Engineer: An exposed strand offers backbone groups that need hydrogen-bond partners, amid side chains that are partly greasy and partly charged. How does a nanobody satisfy all of them? Our target is a BppU N-terminal domain-containing protein from an uncultured Caudovirales phage.

Target: MSLNFSHIKADTFDQVNFELKINDVAKNLTGAIIRMQLRTNADNVTPALSLTSVGSAGITITSPTAGLFRINTQIIDIPVYDYEYDIEIKFADNTVKTYVQGIFSITQEITR

Starting nanobody: EVQLVESGGGLVQAGGSLRLSCVASGIDFAYSELAWYRQPPGNERDWVATIFEDLRMYADSVKGRFTVSRDNAKNTLYLQMNSLEPEDTATYYCWDGSGRIWGQGTLVTVSS

The two are predicted to dock like this:
Amino acid sequence: MSLNFSHIKADTFDQVNFELKINDVAKNLTGAIIRMQLRTNADNVTPALSLTSVGSAGITITSPTAGLFRINTQIIDIPVYDYEYDIEIKFADNTVKTYVQGIFSITQEITR
Amino acid sequence: EVQLVESGGGLVQAGGSLRLSCVASGIDFAYSELAWYRQPPGNERDWVATIFEDLRMYADSVKGRFTVSRDNAKNTLYLQMNSLEPEDTATYYCWDGSGRIWGQGTLVTVSS
């Protein structure tokens, strides 16, 4: 089952705060890198949007030992489309896992 | 048939706590996207919190004060609300993303 987002083009995307728990135990994110990319399809070489916890460029790990991170507040002004997305975490031991995937829909603003 | 029944609302003083419950039937509870929304008087329905598999997500306005959880054995979604403020006054709704079904709502009133 997928998790989907919907956002009006060029609106401020309010931050979304995440807590990751495996079997009700917080997942330690110390040393982890979190990435989220939006693509018109998975085969496209260039994402429409690319967010990373490196340098807090769109994603911030707020409390690593408590499994807390967020998608930062930001303007998302990419073309209207139903993008495919995922959130991938690379852990300190170099294990890579995709924790969520789905559709990120950008819809047309009416007021301009 | 999918049904969501909220309970636990009431009148509480600012700084107080309440725990809301949502009993679900007719869904694959453990694997459903389950959320809380709230509608303040005279306003639009706002997202509050979501639980989906290993992820819990919170709106910035409730982060650190509200906790979403579930008991799969009881098919019950919870919202623990702490440090309540008058701005938290709203009708709180349970939502199931797989069936796109709303509960009837439970009123929370926070007085100063």
């Amino acid at each position: 089952m997928s998790l989907n987002f919907s956002h009006i083009k060029a609106d401020t995307f309010d931050q979304v705060n995440f807590e990751l728990k495996i079997n009700d135990v917080a997942k330690n994110l110390t040393g982890a890198i979190i990435r989220m990319q939006l693509r018109t399809n998975a085969d496209n070489v260039t994402p429409a949007l690319s967010l990373t916890s490196v340098g807090s460029a769109g994603i911030t790990i707020t409390s690593p030992t408590a499994g807390l991170f967020r998608i930062n507040t930001q303007i998302i002004d990419i073309p209207v489309y139903d993008y495919e997305y995922d959130i991938e975490i690379k852990f300190a031991d170099n294990t890579v896992k995709t924790y969520v995937q789905g559709i990120f829909s950008i819809t047309q603003e009416i007021t301009r | 048939e999918v049904q969501l029944v909220e309970s636990g609302g009431g009148l509480v003083q600012a700084g107080g706590s309440l725990r809301l419950s949502c009993v679900a039937s007719g869904i694959d509870f453990a694997y459903s996207e389950l959320a809380w929304y709230r509608q303040p008087p005279g306003n639009e329905r706002d997202w509050v919190a979501t639980i989906f598999e290993d992820l819990r997500m919170y709106a910035d306005s409730v982060k650190g004060r509200f906790t979403v959880s579930r008991d799969n054995a009881k098919n019950t979604l919870y919202l623990q609300m702490n440090s309540l403020e008058p701005e938290d006054t709203a009708t709180y709704y349970c939502w199931d993303g797989s069936g796109r079904i709303w509960g009837q709502g439970t009123l929370v009133t926070v007085s100063s």

Analyst: All the structures and binding effects we discuss are computed, not measured. Numbering is sequential along each chain and follows no antibody scheme.

The binder's CDR2 lies along a target strand, with Asp54, Arg56 and Tyr58 pairing backbone to backbone with target Lys21, Glu19 and Asn17, respectively. Binder Arg56 also forms a salt bridge with target Asp24. Binder Leu55 rests against target Phe18, Leu20 and Val100, and binder Met57 against target Leu3, Val16 and Phe18. This design is our first lead, and each mutant is built on and compared with the current lead.

Engineer: In which direction does D54I/R56W/Y58W push binding?

Analyst: Sharply downward, in the prediction. The binder can no longer be placed reliably. All three strand-pairing residues change, and tryptophan cannot form the salt bridge to target Asp24, but no single mutation can be blamed.

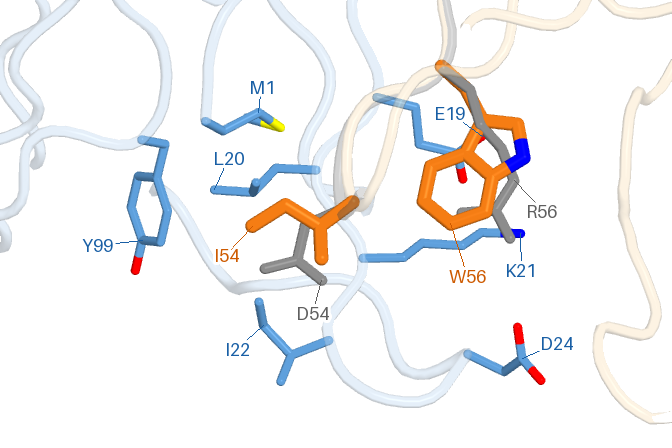
D54I/R56W near target Glu19, Lys21, Ile22 and Asp24, with old side chains gray, new ones orange and target residues blue. Only one of the repeated predictions is pictured each time, with dashes for its possible hydrogen bonds; the text follows the consensus of the predictions, so the two can differ.

Engineer: How does R56M alter the way the binder recognises the target?

Analyst: Predicted recognition worsens. Methionine keeps the backbone bond to target Glu19 and lies against Glu19 and Lys21, but the bridge to Asp24 disappears, which probably contributes. Elsewhere, binder Glu33, Leu55 and Ser98 lose touch with target Leu3, Val100 and Met1, respectively.

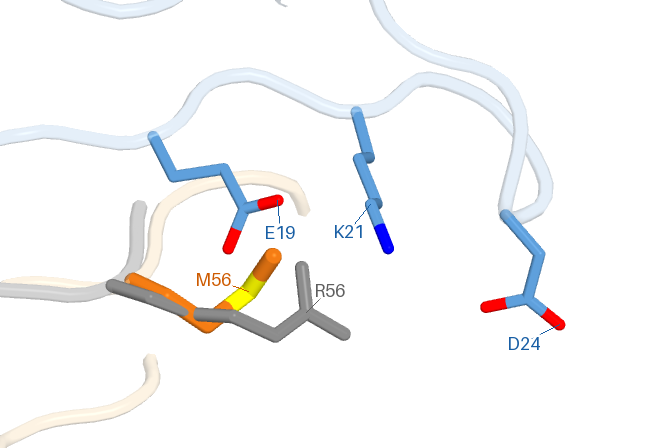
R56M beside target Glu19, Lys21 and Asp24.

Engineer: Does D54W/M57S/Y58F make the binder bind better?

Analyst: No, it is predicted to bind far worse, with no dependable bound arrangement. Serine would offer little to the greasy patch that binder Met57 covers, and tryptophan may crowd position 54, though these effects cannot be separated.

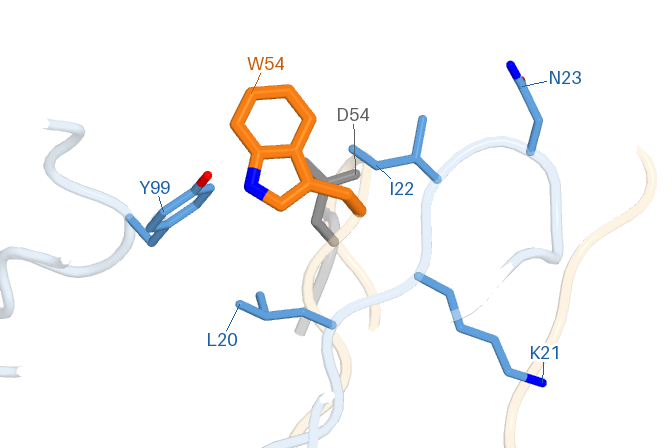
D54W near target Leu20, Lys21, Ile22 and Tyr99.

Engineer: Which way does E33A move binding?

Analyst: Upward, by prediction, and this mutant becomes the current lead. In CDR1, binder Glu33 presses on target Leu3, whereas alanine only grazes it. Binder Phe52 gains contact with target Ser2 and Val100. Removing a charge beside a hydrophobic residue may make this surface easier to bury.

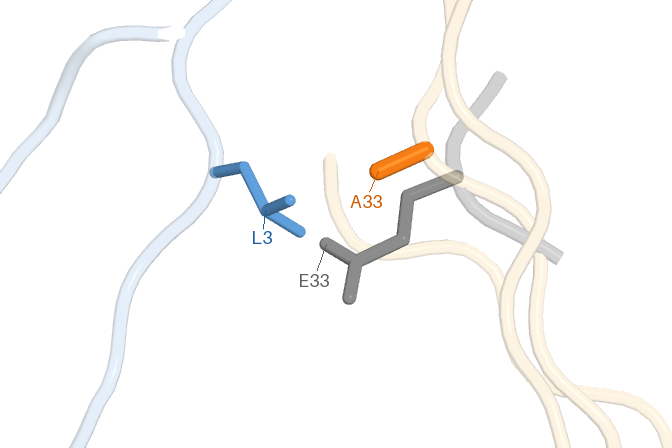
E33A beside target Leu3.

Engineer: What does M57L do to recognition?

Analyst: Modelled recognition improves, so Leu57 is carried forward. It meets the same target residues as methionine: Leu3, Val16 and Phe18. The contacts don't explain the gain, though a branched, less flexible side chain may give up less freedom on binding.

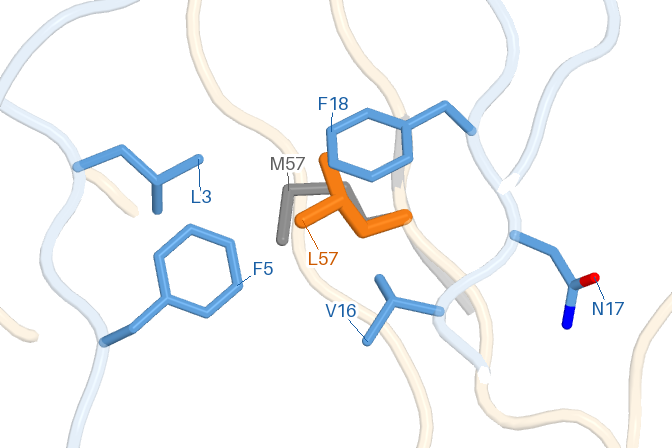
M57L among target Leu3, Phe5, Val16 and Phe18.

Engineer: Is binding better with S32A/F52V/E53G?

Analyst: Yes, predicted binding goes up, and all three join the current lead. Binder Val52 retains phenylalanine's contacts with target Met1, Leu3 and Val100, dropping Ser2. Binder positions 32 and 53 still only skim target Met1, and 53 loses a faint contact with target Tyr99.

Meanwhile binder Tyr31 reaches target Met1 and binder Leu55 reaches target Phe69, while binder Leu57 leaves target Leu3. Smaller side chains may let the loops settle more snugly, but the credit belongs to the set.

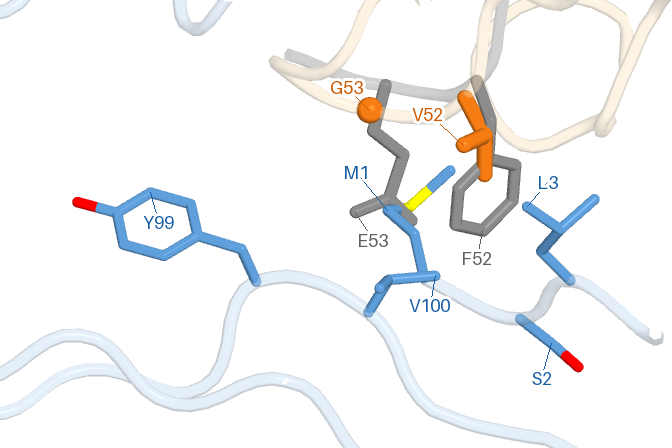
F52V/E53G near target Met1, Ser2, Leu3, Tyr99 and Val100.

Engineer: In which direction does A30E push binding?

Analyst: Nowhere much in the prediction, so the current lead keeps Ala30. Either side chain at this CDR1 position scarcely reaches target Met1, and the new charge probably stays in water.

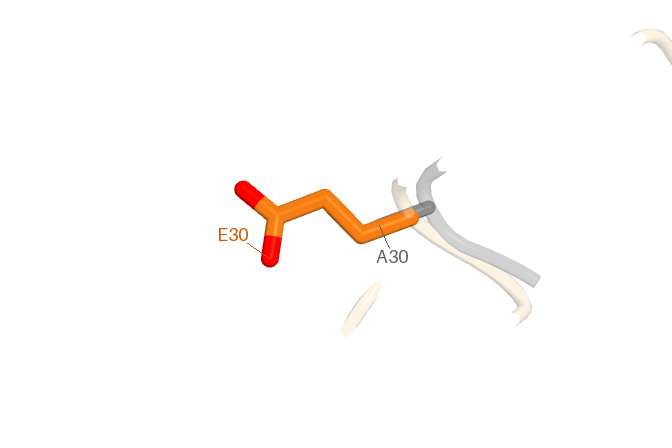
A30E, with no target residue close enough to be drawn.

Engineer: How does R56K alter recognition?

Analyst: Predicted recognition worsens greatly, and no trustworthy complex emerges. Lysine keeps the positive charge, so charge alone seems insufficient. Arginine's longer reach and flat guanidinium group may suit lying along target Lys21 while bridging to Asp24. Why lysine fares worse than methionine does on the starting design is unexplained.

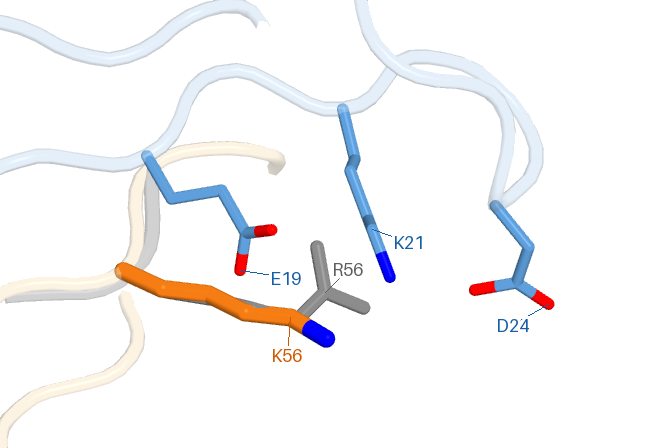
R56K laid onto the earlier design's pose, beside target Glu19, Lys21 and Asp24.

Engineer: Does D54L make it bind better?

Analyst: No, it is computed to bind worse. Leucine preserves the backbone bond to target Lys21 and the contact with Ile22, and even adds target Tyr99, so the contacts don't account for the loss. Aspartate may better support the CDR2 turn, as it often does in tight loops.

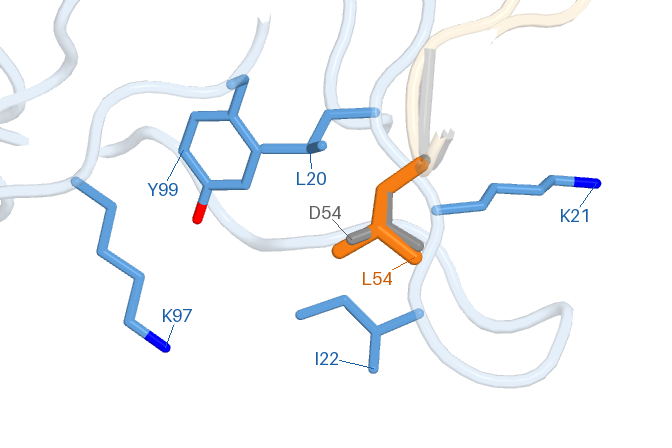
D54L near target Lys21, Ile22, Lys97 and Tyr99.

Engineer: Where does V52Y take binding?

Analyst: Far downward, as modelled. Valine nestles against target Met1, Leu3 and Val100, but tyrosine finds no lasting partner. The binder shifts position, and its Tyr31 loses target Met1. Since phenylalanine fits here in earlier leads, size alone is an incomplete explanation. The hydroxyl may be costly to bury, or the altered surroundings may no longer accept a ring.

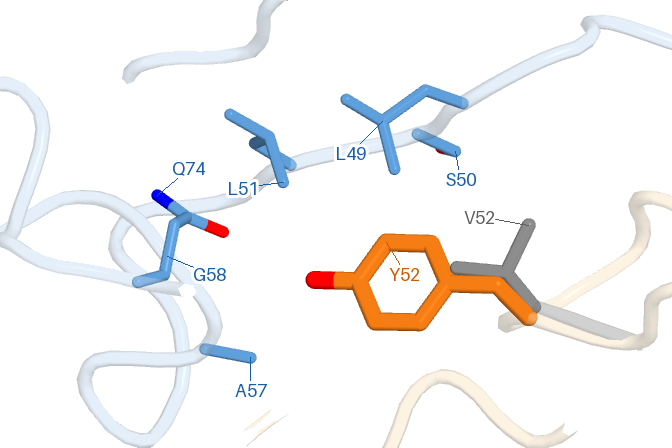
V52Y with the old binder laid onto the new pose, near target Leu49, Ser50, Leu51 and Gln74.

Engineer: How does recognition respond to G53V/L55R/R56K?

Analyst: It is predicted to worsen severely, leaving the binder's placement uncertain. Arginine at binder position 55 would bring charge into the hydrophobic cluster around target Leu20 and Val100. However, R56K is very damaging alone, so this mutant says little about the other two mutations.

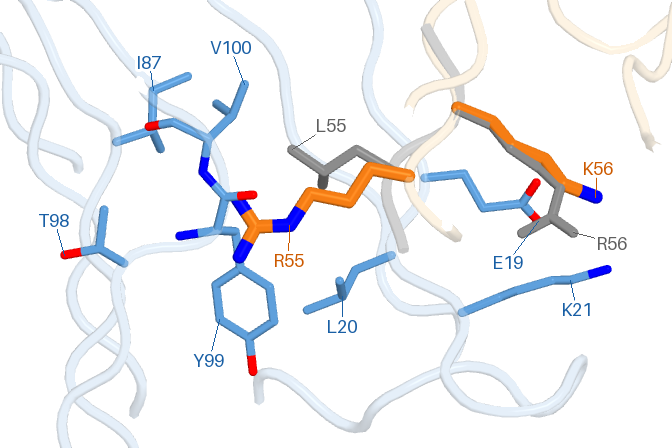
L55R/R56K laid onto the earlier design's pose, near target Glu19, Leu20, Lys21, Tyr99 and Val100.

Engineer: Does G53W improve binding?

Analyst: No, expected binding is far worse, with no convincing docked arrangement. Binder Gly53 only brushes target Met1, but little contact need not mean spare room. Tryptophan may crowd the target's N-terminus or distort CDR2.

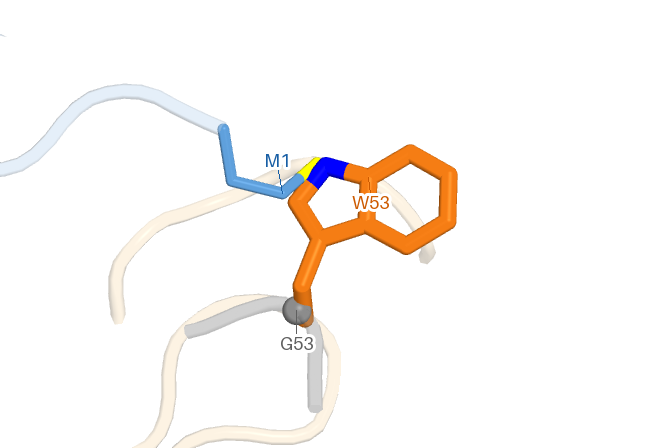
G53W laid onto the earlier design's pose, beside target Met1.

Engineer: Which way does D54M/R56Y/A59N push binding?

Analyst: Steeply downward, in the prediction. The backbone bonds to target Lys21 and Glu19 survive, binder Met54 adds contact with target Tyr99, and binder position 59 remains at the fringe of target Asn17. The salt bridge to target Asp24 is gone. The decline fits the single mutants at 54 and 56, though each mutation's share is unknown.

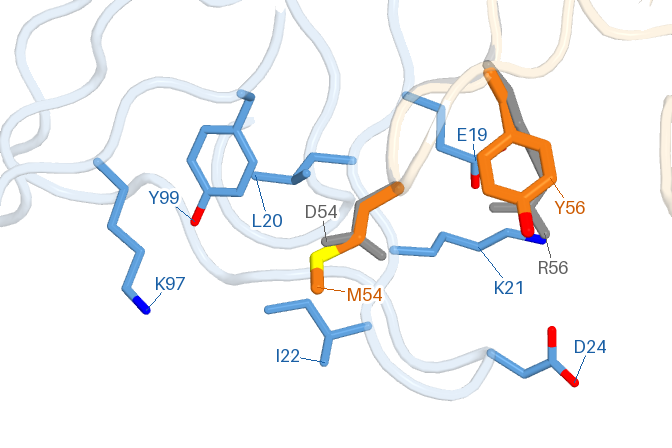
D54M/R56Y near target Glu19, Lys21, Ile22, Asp24 and Tyr99.

Engineer: How does G97D alter the way the binder recognises the target?

Analyst: Predicted recognition improves, and Asp97 enters the current lead. Glycine at this CDR3 position has no consistent target contact, while aspartate lightly meets target Leu3 and Asn4. Binder Thr50 now leans on target Leu3, and binder Asp60 regains its packing against target Gln15. The benefit may therefore be indirect, through how the binder sits.

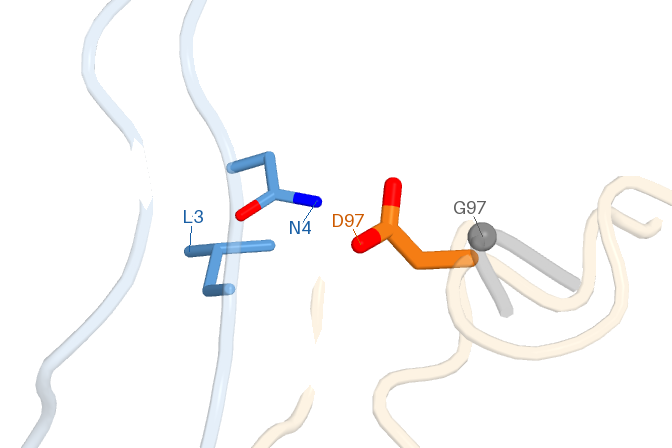
G97D near target Leu3 and Asn4.

Engineer: Does L55W make it bind better?

Analyst: No, predicted binding is far worse, and the complex is no longer well defined. Binder Leu55 fits among target Phe18, Leu20, Phe69, Tyr99 and Val100. Tryptophan is also hydrophobic, but its rigid double ring is probably too large for that space.

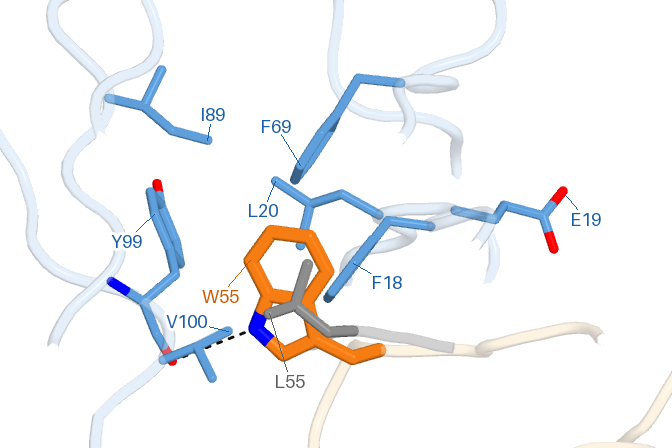
L55W among target Phe18, Leu20, Phe69, Tyr99 and Val100.

Engineer: In which direction does Y31D move binding?

Analyst: Computed binding stays roughly put, and the current lead keeps Tyr31. Aspartate rests against target Met1 as tyrosine does, suggesting that this CDR1 position has no need for an aromatic ring.

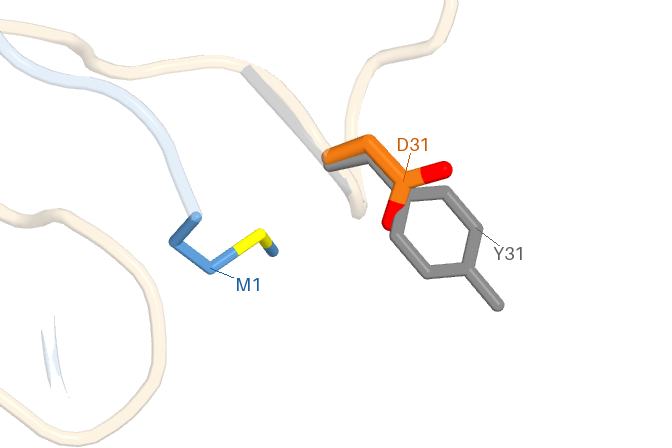
Y31D beside target Met1.

Engineer: What does Y31K do to recognition?

Analyst: Predicted recognition is essentially unchanged, so Tyr31 stays. Lysine makes only glancing contact with target Met1. With either charge tolerated and looser contact carrying no clear cost, this position probably contributes little.

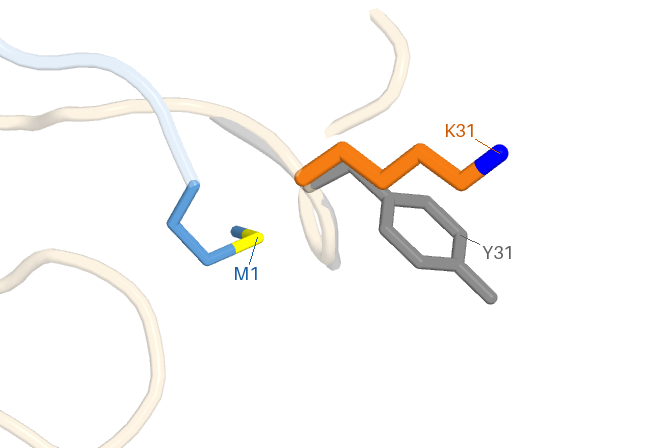
Y31K beside target Met1.

Engineer: Is binding better with L55V?

Analyst: No, it is predicted to be far worse. Valine keeps target Phe18 and Val100 but falls short of Leu20, Phe69 and Tyr99, and binder Val52 loses target Val100. Added contacts from binder Arg56 to target Glu19 and binder Leu57 to target Leu3 do not compensate. One carbon shorter than leucine, valine probably underfills the pocket.

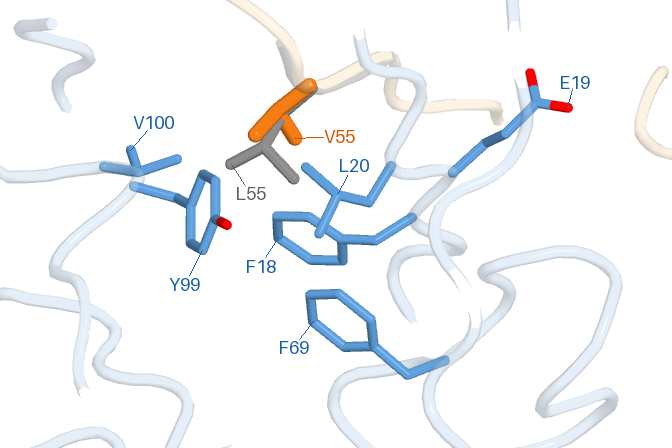
L55V among target Phe18, Leu20, Phe69, Tyr99 and Val100.

Engineer: Which design comes out best overall?

Analyst: The one carrying S32A/E33A/F52V/E53G/M57L/G97D. It is predicted to bind far better than the starting nanobody, and its interface is modelled with confidence.

Final nanobody: EVQLVESGGGLVQAGGSLRLSCVASGIDFAYAALAWYRQPPGNERDWVATIVGDLRLYADSVKGRFTVSRDNAKNTLYLQMNSLEPEDTATYYCWDDSGRIWGQGTLVTVSS

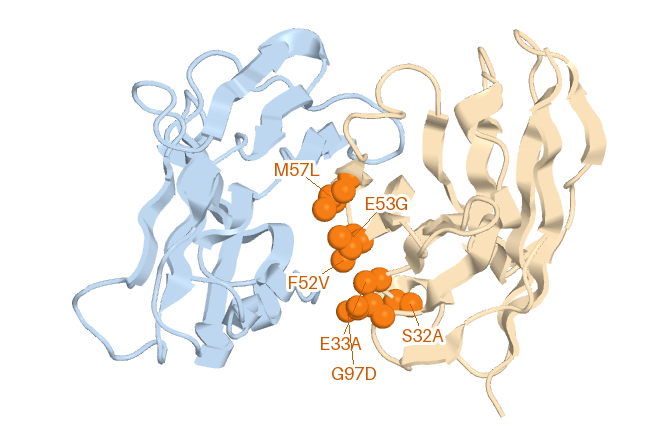
The whole final complex, with the target pale blue, the binder pale orange and side chains that differ from the start as orange spheres.

Engineer: So what does this target want from a binder?

Analyst: The predictions favor a CDR2 that pairs with the target's strand, through the backbones of binder positions 54, 56 and 58. Side chains still matter, since mutants can keep that pairing and fare worse. Binder position 56 prefers arginine, bridging to target Asp24, and position 54 prefers aspartate to leucine. Binder Tyr58 never changes alone, so its side-chain needs remain open.

For hydrophobic contact, they favor leucine at binder position 55, in the pocket of target Phe18, Leu20, Phe69, Tyr99 and Val100, and leucine at 57, over target Val16 and Phe18. The binder's framework adds Trp47, Asp60 and Lys63 against target Val16, Gln15 and Asn17, though no mutant tests them.

Near the target's N-terminus, they favor small binder residues, namely Ala33 and the combination of Ala32, Val52 and Gly53, along with Asp97 in CDR3. Binder positions 30 and 31 accept the charges tried with little effect.

The predictions argue against tyrosine at binder position 52, tryptophan at 53, a larger or smaller side chain at 55, and replacing Arg56. At this site, even conservative swaps such as leucine to valine or arginine to lysine can carry a large predicted cost.